Editing a minibinder against a DUF4911 domain-containing protein

The starting design is an 89-residue helical minibinder that rests its second and third helices against a strand and a helix of its target, a DUF4911 domain-containing protein from Desulfobulbaceae. All structures and binding outcomes here are predictions, untested by experiment.

Target sequence: MKPNLNTLDQLFLRISEEKFHYLKSILEGYDNFGVLTSCPEKHGVVVLRFSPGLKKEILELLGSLSEVLKKH

Starting binder: QHRKYKQIEAMFKRLESLIAEVKKIGGEKSPELKAARGKYNLFYLNVMAFKGEPLSDASIAYLQETAEDAVAIMKELIEKAKARVAANQ

The predicted pose of the binder on its target:
């Protein structure tokens, strides 16, 4: 699916600042896997924006990290 | 607001039922169960992103969509577990 190039899928997660940096480091090891930012209006919430064509791969990666992300 | 919390509760119950099915088919140590639990944890963190604020209709629609994504993946894991068990017989 390739709607608008400015239209990205979003995933909102509540994780700690430590886990934000951890996840950001991992995502930076992949080419064009997405952009992770903190949500300025929601403390402790991060947003991962990614191409719809990568959704399955993103969800698989995040699932494999989920226990680490959930701790704390 | 209590109706929206019941909708979220129903999403979790649905995922829990699917996890139980993956476990029943694949076993406690199966890779499919580990993956299914990962998807559940991810949805949990997703829902927690909306904790502490009033839930909007848009937020519920978003969460329902992500729950359906998790459901689809768990159904695939059920079929994968069946295939793996059959191949091992």
């Amino acid at each position: 699916m390739k709607p608008n190039l400015n239209t990205l899928d979003q995933l909102f997660l509540r994780i700690s600042e430590e886990k934000f940096h951890y996840l950001k480091s991992i995502l930076e090891g992949y080419d064009n896997f997405g952009v992770l930012t903190s949500c300025p209006e929601k403390h402790g919430v991060v947003v991962l924006r990614f191409s719809p064509g990568l959704k399955k791969e993103i969800l698989e990666l995040l699932g494999s990290l989920s226990e680490v992300l959930k701790k704390h | 607001q209590h109706r929206k919390y019941k909708q979220i509760e129903a999403m979790f119950k649905r995922l829990e039922s699917l996890i139980a099915e993956v476990k029943k088919i694949g076993g406690e140590k199966s890779p499919e169960l580990k993956a299914a639990r990962g998807k559940y944890n991810l949805f949990y963190l997703n829902v927690m992103a909306f904790k502490g604020e009033p839930l909007s209709d848009a937020s519920i629609a978003y969460l329902q969509e992500t729950a359906e994504d998790a459901v689809a993946i768990m159904k695939e894991l059920i079929e994968k577990a069946k295939a793996r068990v059959a191949a091992n017989q």

On the binder's second helix, Leu42, Leu45 and Ala49 cover a hydrophobic patch that includes target Phe12, Leu13 and Leu62. On the third, Tyr62 reaches the target strand and Asp69 pairs with target Lys55. Each variant is made from, and compared with, the best binder so far, called the template.

Do N41I and L42Y strengthen or weaken the complex with the target?

Result: They greatly weaken the predicted complex, leaving no reliable pose. In the template, Asn41 hydrogen-bonds to target Ser66, Glu67 and Lys70, which isoleucine's side chain cannot do. Tyrosine may also crowd the site where Leu42 meets target Leu11, Leu13 and Leu62.

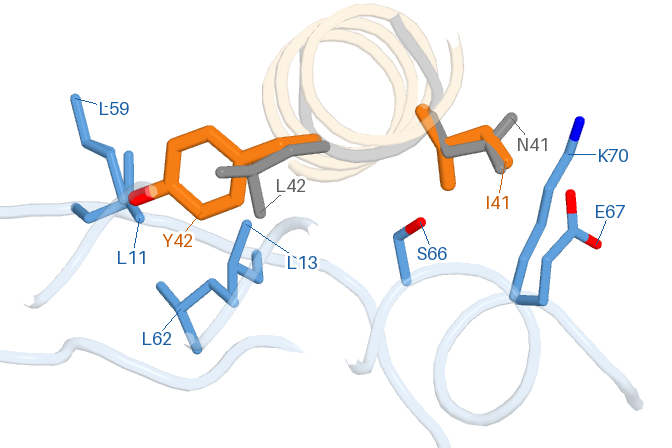
N41I and L42Y, with old side chains gray, new ones orange, and target residues including Leu13, Leu62 and Ser66 blue. These views use one predicted model apiece and draw its polar contacts as dashes; the text follows the consensus of the predictions, so the two can differ.

After N46A and M48W, does the binder bind more or less avidly?

Result: Far less avidly, by prediction, with no clear placement. Alanine cannot keep Asn46's hydrogen bond to the target Phe12 backbone, and tryptophan may be too bulky where Met48 lies against target Arg14.

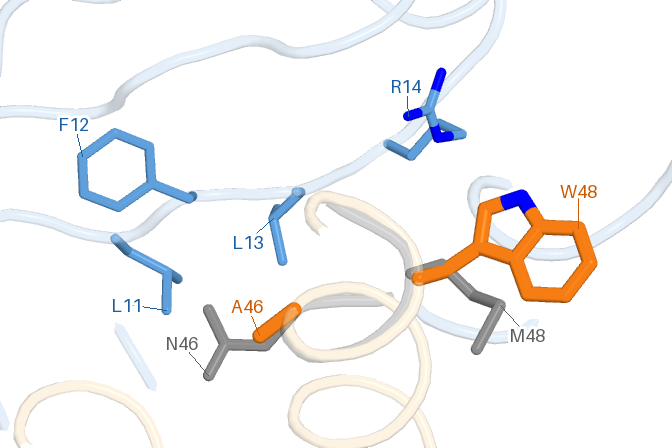
N46A and M48W beside target Phe12 and Arg14.

Suppose you might order the L42M, Y44F variant. Does it bind better or worse than the template?

Result: Much worse; predicted binding drops and the pose is uncertain. Both edits are mild, altering the shape against target Leu13 and Leu62 and removing a hydroxyl from the ring beside target Lys70. The old contacts do not explain so large a loss.

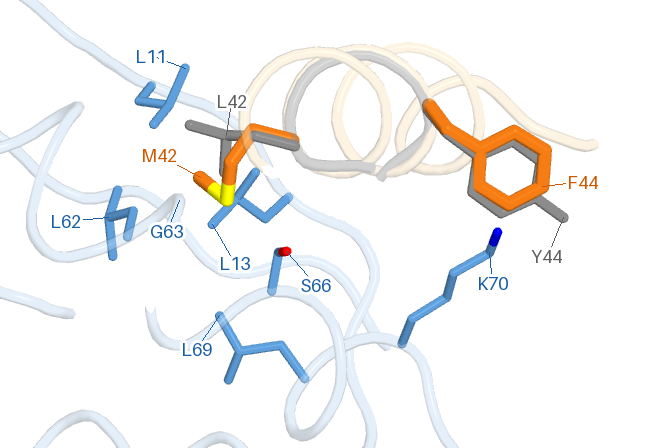
L42M and Y44F beside target Leu13, Leu62 and Lys70.

What is the net effect of A49Q and K51M on binding?

Result: A large predicted loss, without a dependable pose. Binder Ala49 nestles against target Phe12, Leu13 and Val45, where glutamine may not fit. Loop residue Lys51 bonds to target Arg14 through its backbone, which methionine could also do.

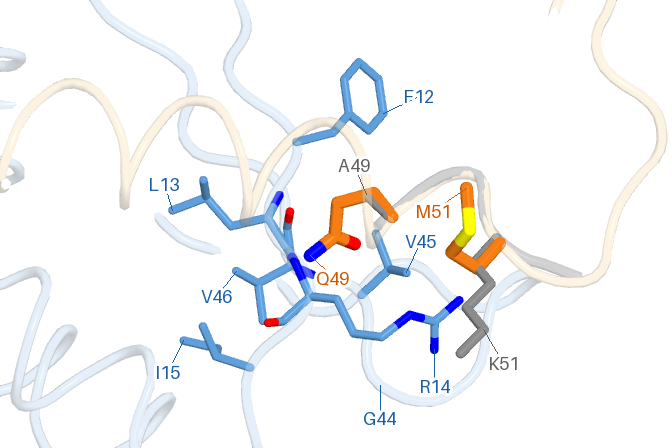
A49Q and K51M beside target Phe12, Arg14 and Val45.

Do Y62F and D69E strengthen or weaken the complex?

Result: They weaken it sharply in the model, and no convincing arrangement emerges. Phenylalanine lacks the hydroxyl that links Tyr62 to the target backbone at Gln10 and Phe12. Glutamate keeps Asp69's charge, though its length may disturb pairing with target Lys55.

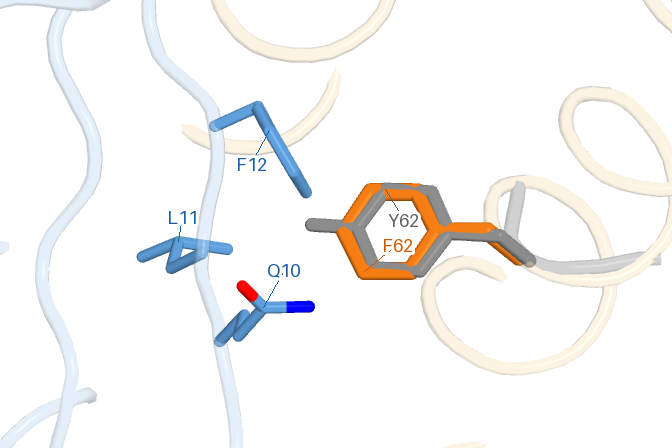
Y62F beside target Gln10, Leu11 and Phe12.

After G38S, K39E and A49F, is binding more or less avid?

Result: Much less avid, the prediction suggests, with the pose unresolved. Serine adds bulk near target Gly63 and Ser66, glutamate reverses the charge beside target Leu59, and phenylalanine may overfill Ala49's niche. Any of these could contribute.

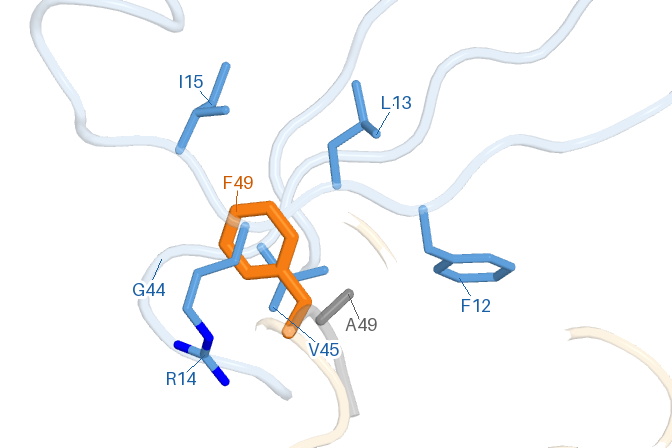
A49F beside target Phe12, Leu13 and Val45.

If you order the N41S, Y62R variant, should you expect better or worse binding?

Result: Far worse; modelled binding drops and no pose is trustworthy. Serine may be too short to reach Asn41's partners on the target helix, while arginine gives up Tyr62's aromatic contact with target Phe12.

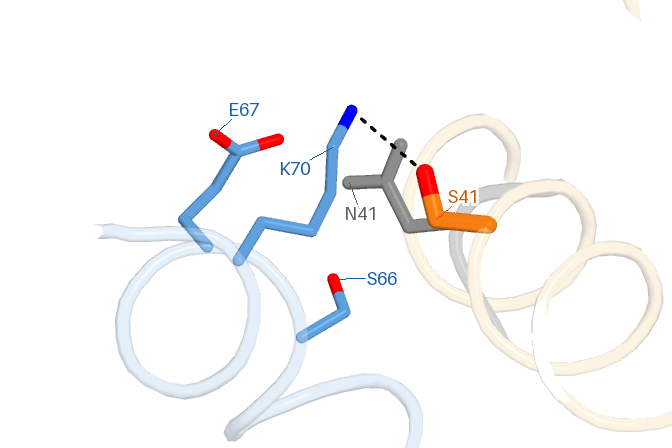
N41S beside target Ser66, Glu67 and Lys70.

What is the net effect of altering the template with K39N, Y44E and E68D?

Result: A large gain in predicted binding, and this variant becomes the template. Where Tyr44 merely leans on target Lys70, Glu44 forms a salt bridge with it. Asn39 loses Lys39's hydrogen bond to the target Leu59 backbone and only grazes the surface, and binder position 68 makes no lasting contact before or after. The new charge pair is a plausible cause, but no variant isolates it.

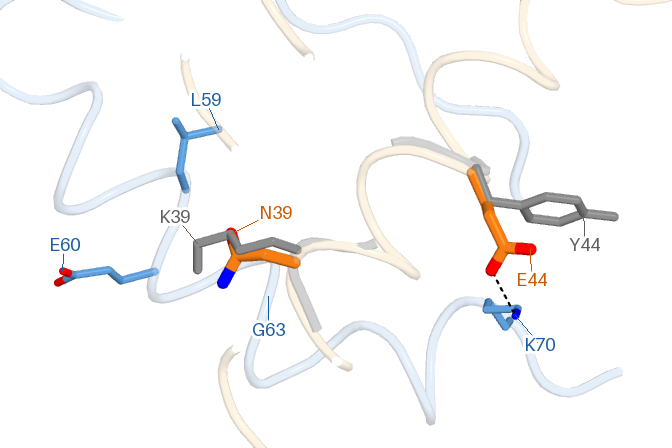
K39N and Y44E beside target Leu59, Gly63 and Lys70.

Do L42F, L45D and D69L strengthen or weaken the complex?

Result: They substantially weaken the modelled complex. Phe42 still finds hydrophobic partners, but Asp45 loses Leu45's contacts with target Leu69 and Lys70 and puts a charge against target Leu13 and Ile15, probably at a cost. Leu69 cannot form the salt bridge to target Lys55, and binder Glu44 loses its bridge too.

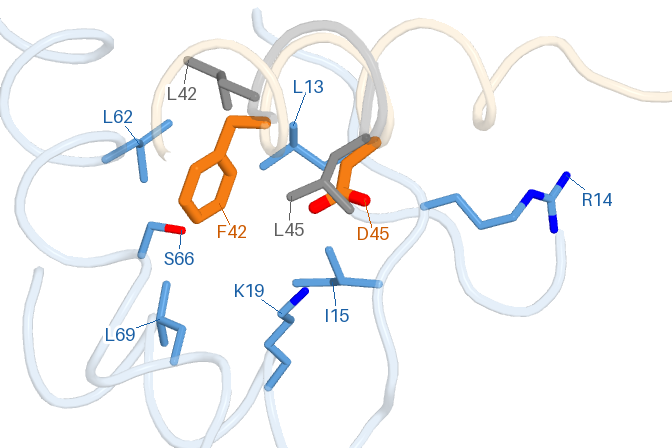
L42F and L45D beside target Leu13, Ile15 and Leu62.

After N39L, N41D and L45V, does the binder hold the target more or less avidly?

Result: Far less avidly, as computed. Leu39 settles against target Leu59 and Gly63, but the pose shifts, and binder positions 41, 44 and 45 all let go of target Lys70. Valine may be too short to span the target's strand and helix as leucine does.

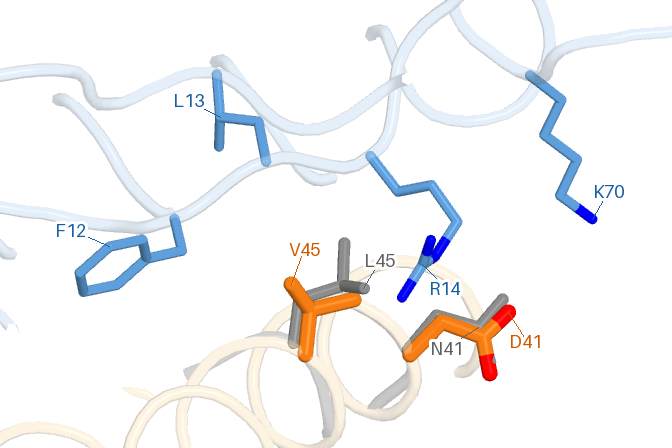
N41D and L45V with target Phe12, Leu13, Arg14 and Lys70.

You are considering the L45F, A49P, E76K variant. Does it bind better or worse?

Result: Much worse in prediction, with no credible docking. Proline may distort the second helix, and phenylalanine may crowd Leu45's site. On the third helix, lysine replaces Glu76, the salt-bridge partner of target Lys56.

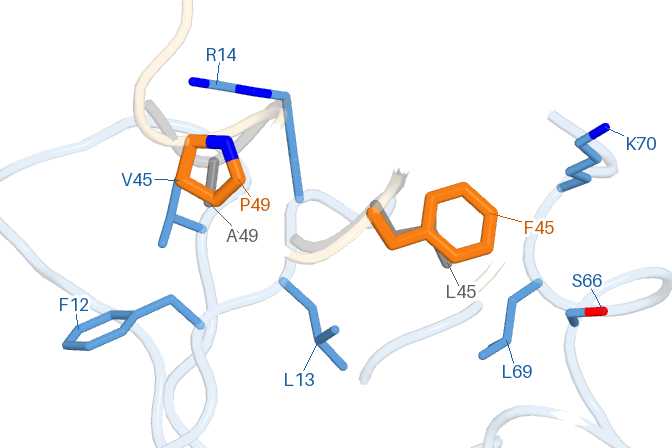
L45F and A49P beside target Phe12, Leu13 and Lys70.

What net effect do F50H and E76R have on binding?

Result: A large computed loss. His50 keeps little of Phe50's packing against target Phe12. Arg76 trades the salt bridge with target Lys56 for a close approach of two positive charges, which likely repel.

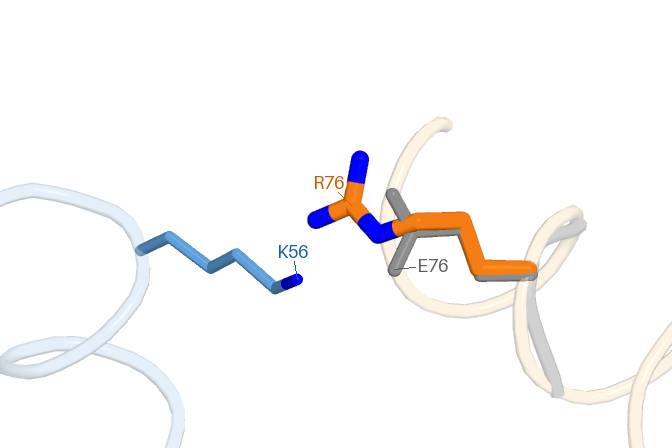
E76R beside target Lys56.

Do L45K, N46Q and D69Q strengthen or weaken the complex?

Result: They are predicted to weaken it severely, leaving its geometry in doubt. Lysine brings charge into Leu45's largely hydrophobic site, Gln46 may overshoot the target Phe12 backbone, and Gln69 has no charge to pair with target Lys55.

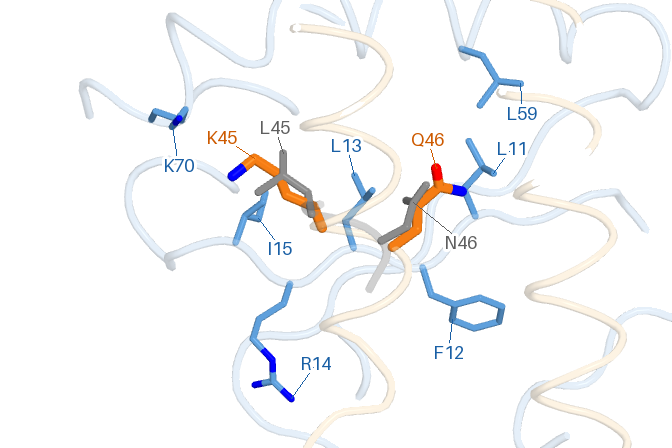
L45K and N46Q beside target Phe12, Leu13 and Ile15.

After K51D and A70L, does the binder bind more or less avidly?

Result: More avidly, by prediction, and both edits join the template. On the third helix, Leu70 reaches target Leu59, whereas Ala70 has no stable contact. Asp51 gives up Lys51's backbone hydrogen bonds to target Arg14 and Lys42. Added hydrophobic packing may outweigh that loss, though the edits are not tested separately.

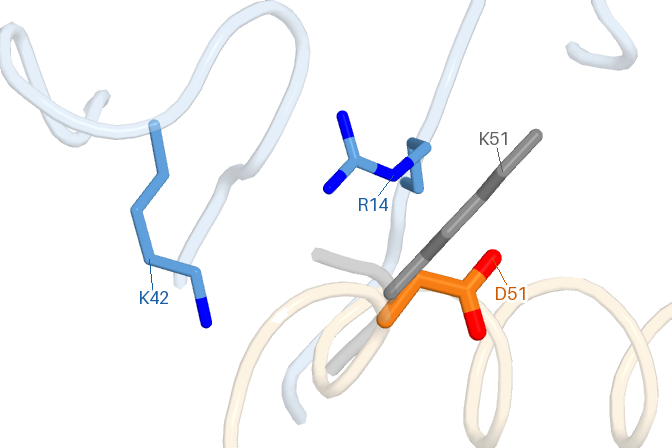
K51D with target Arg14 and Lys42.

Would ordering the A49M, F50L variant get you a better or worse binder?

Result: Worse; expected binding drops. Met49 still touches target Phe12 and Val45 but loses Ala49's contact with target Leu13 and its backbone bond to target Lys42. Leu50 loses touch with target Phe12, suggesting that the aromatic ring suits this spot better.

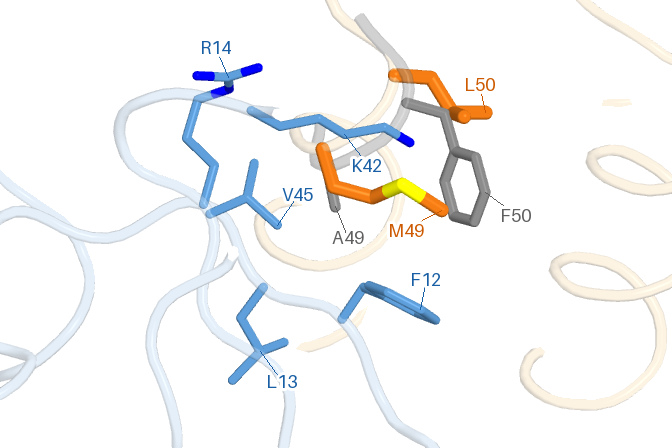
A49M and F50L with target Phe12, Leu13, Lys42 and Val45.

What is the net effect of introducing L45E and A49V?

Result: A large loss in modelled binding. Glu45 keeps only the contact with target Lys70, losing packing against target Leu13 and Ser66 and the backbone bond to target Arg14. Val49 gains contact with that arginine, but binder Met48 and Phe50 lose their packing, perhaps because the helix sits less snugly.

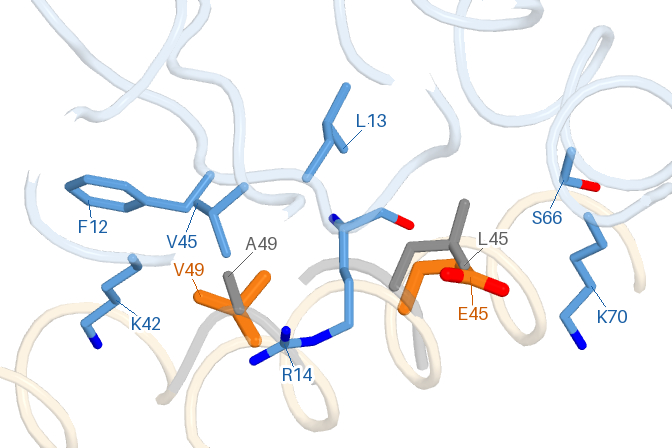
L45E and A49V with target Leu13, Arg14 and Lys70.

Do L42H, D51Y and T66D strengthen or weaken the complex?

Result: They greatly weaken the predicted complex. His42 loses Leu42's contacts with target Leu13 and Gly63, and its polar ring probably suits this patch poorly. Tyr51 gains a backbone bond to target Lys42 as binder Glu53 loses its salt bridge there. A new bridge from Asp66 to target Lys55 does not rescue the variant.

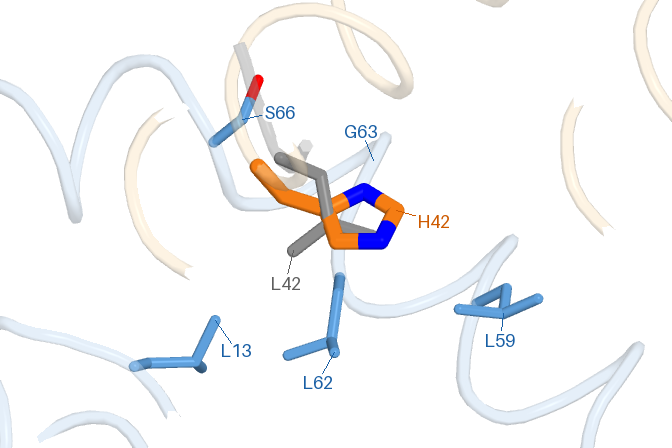
L42H with target Leu13, Leu59 and Leu62.

The best design overall carries K39N, Y44E, K51D, E68D and A70L, and is predicted to bind far better than the start, with a confidently modelled interface.

Final binder: QHRKYKQIEAMFKRLESLIAEVKKIGGEKSPELKAARGNYNLFELNVMAFDGEPLSDASIAYLQETADDLVAIMKELIEKAKARVAANQ

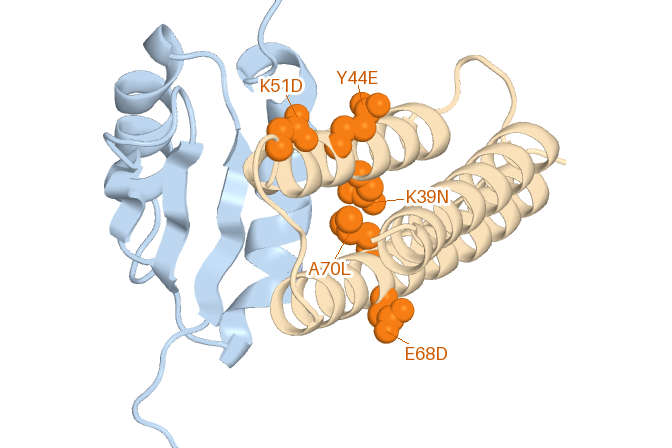
The final complex, with the target pale blue, the binder pale orange and the changed side chains as orange spheres.

Against this target, the predictions favor a hydrophobic center on the binder: leucines at 42 and 45, a small alanine at 49, phenylalanine at 50 against target Phe12, and leucine at 70 against target Leu59. They favor keeping binder Asn46 and Tyr62 to hydrogen-bond with the target strand's backbone, Asn41 to bond with its helix, and Met48 against target Arg14. Around that center, acidic binder residues at 44, 53, 69 and 76 pair with target Lys70, Lys42, Lys55 and Lys56, respectively.

Because the edits come in groups, each preference is an inference. With that caution, the predictions argue against charging or reshaping the central leucines, enlarging Ala49, removing the side chains that bond to the target backbone, or placing a positive charge opposite target Lys56.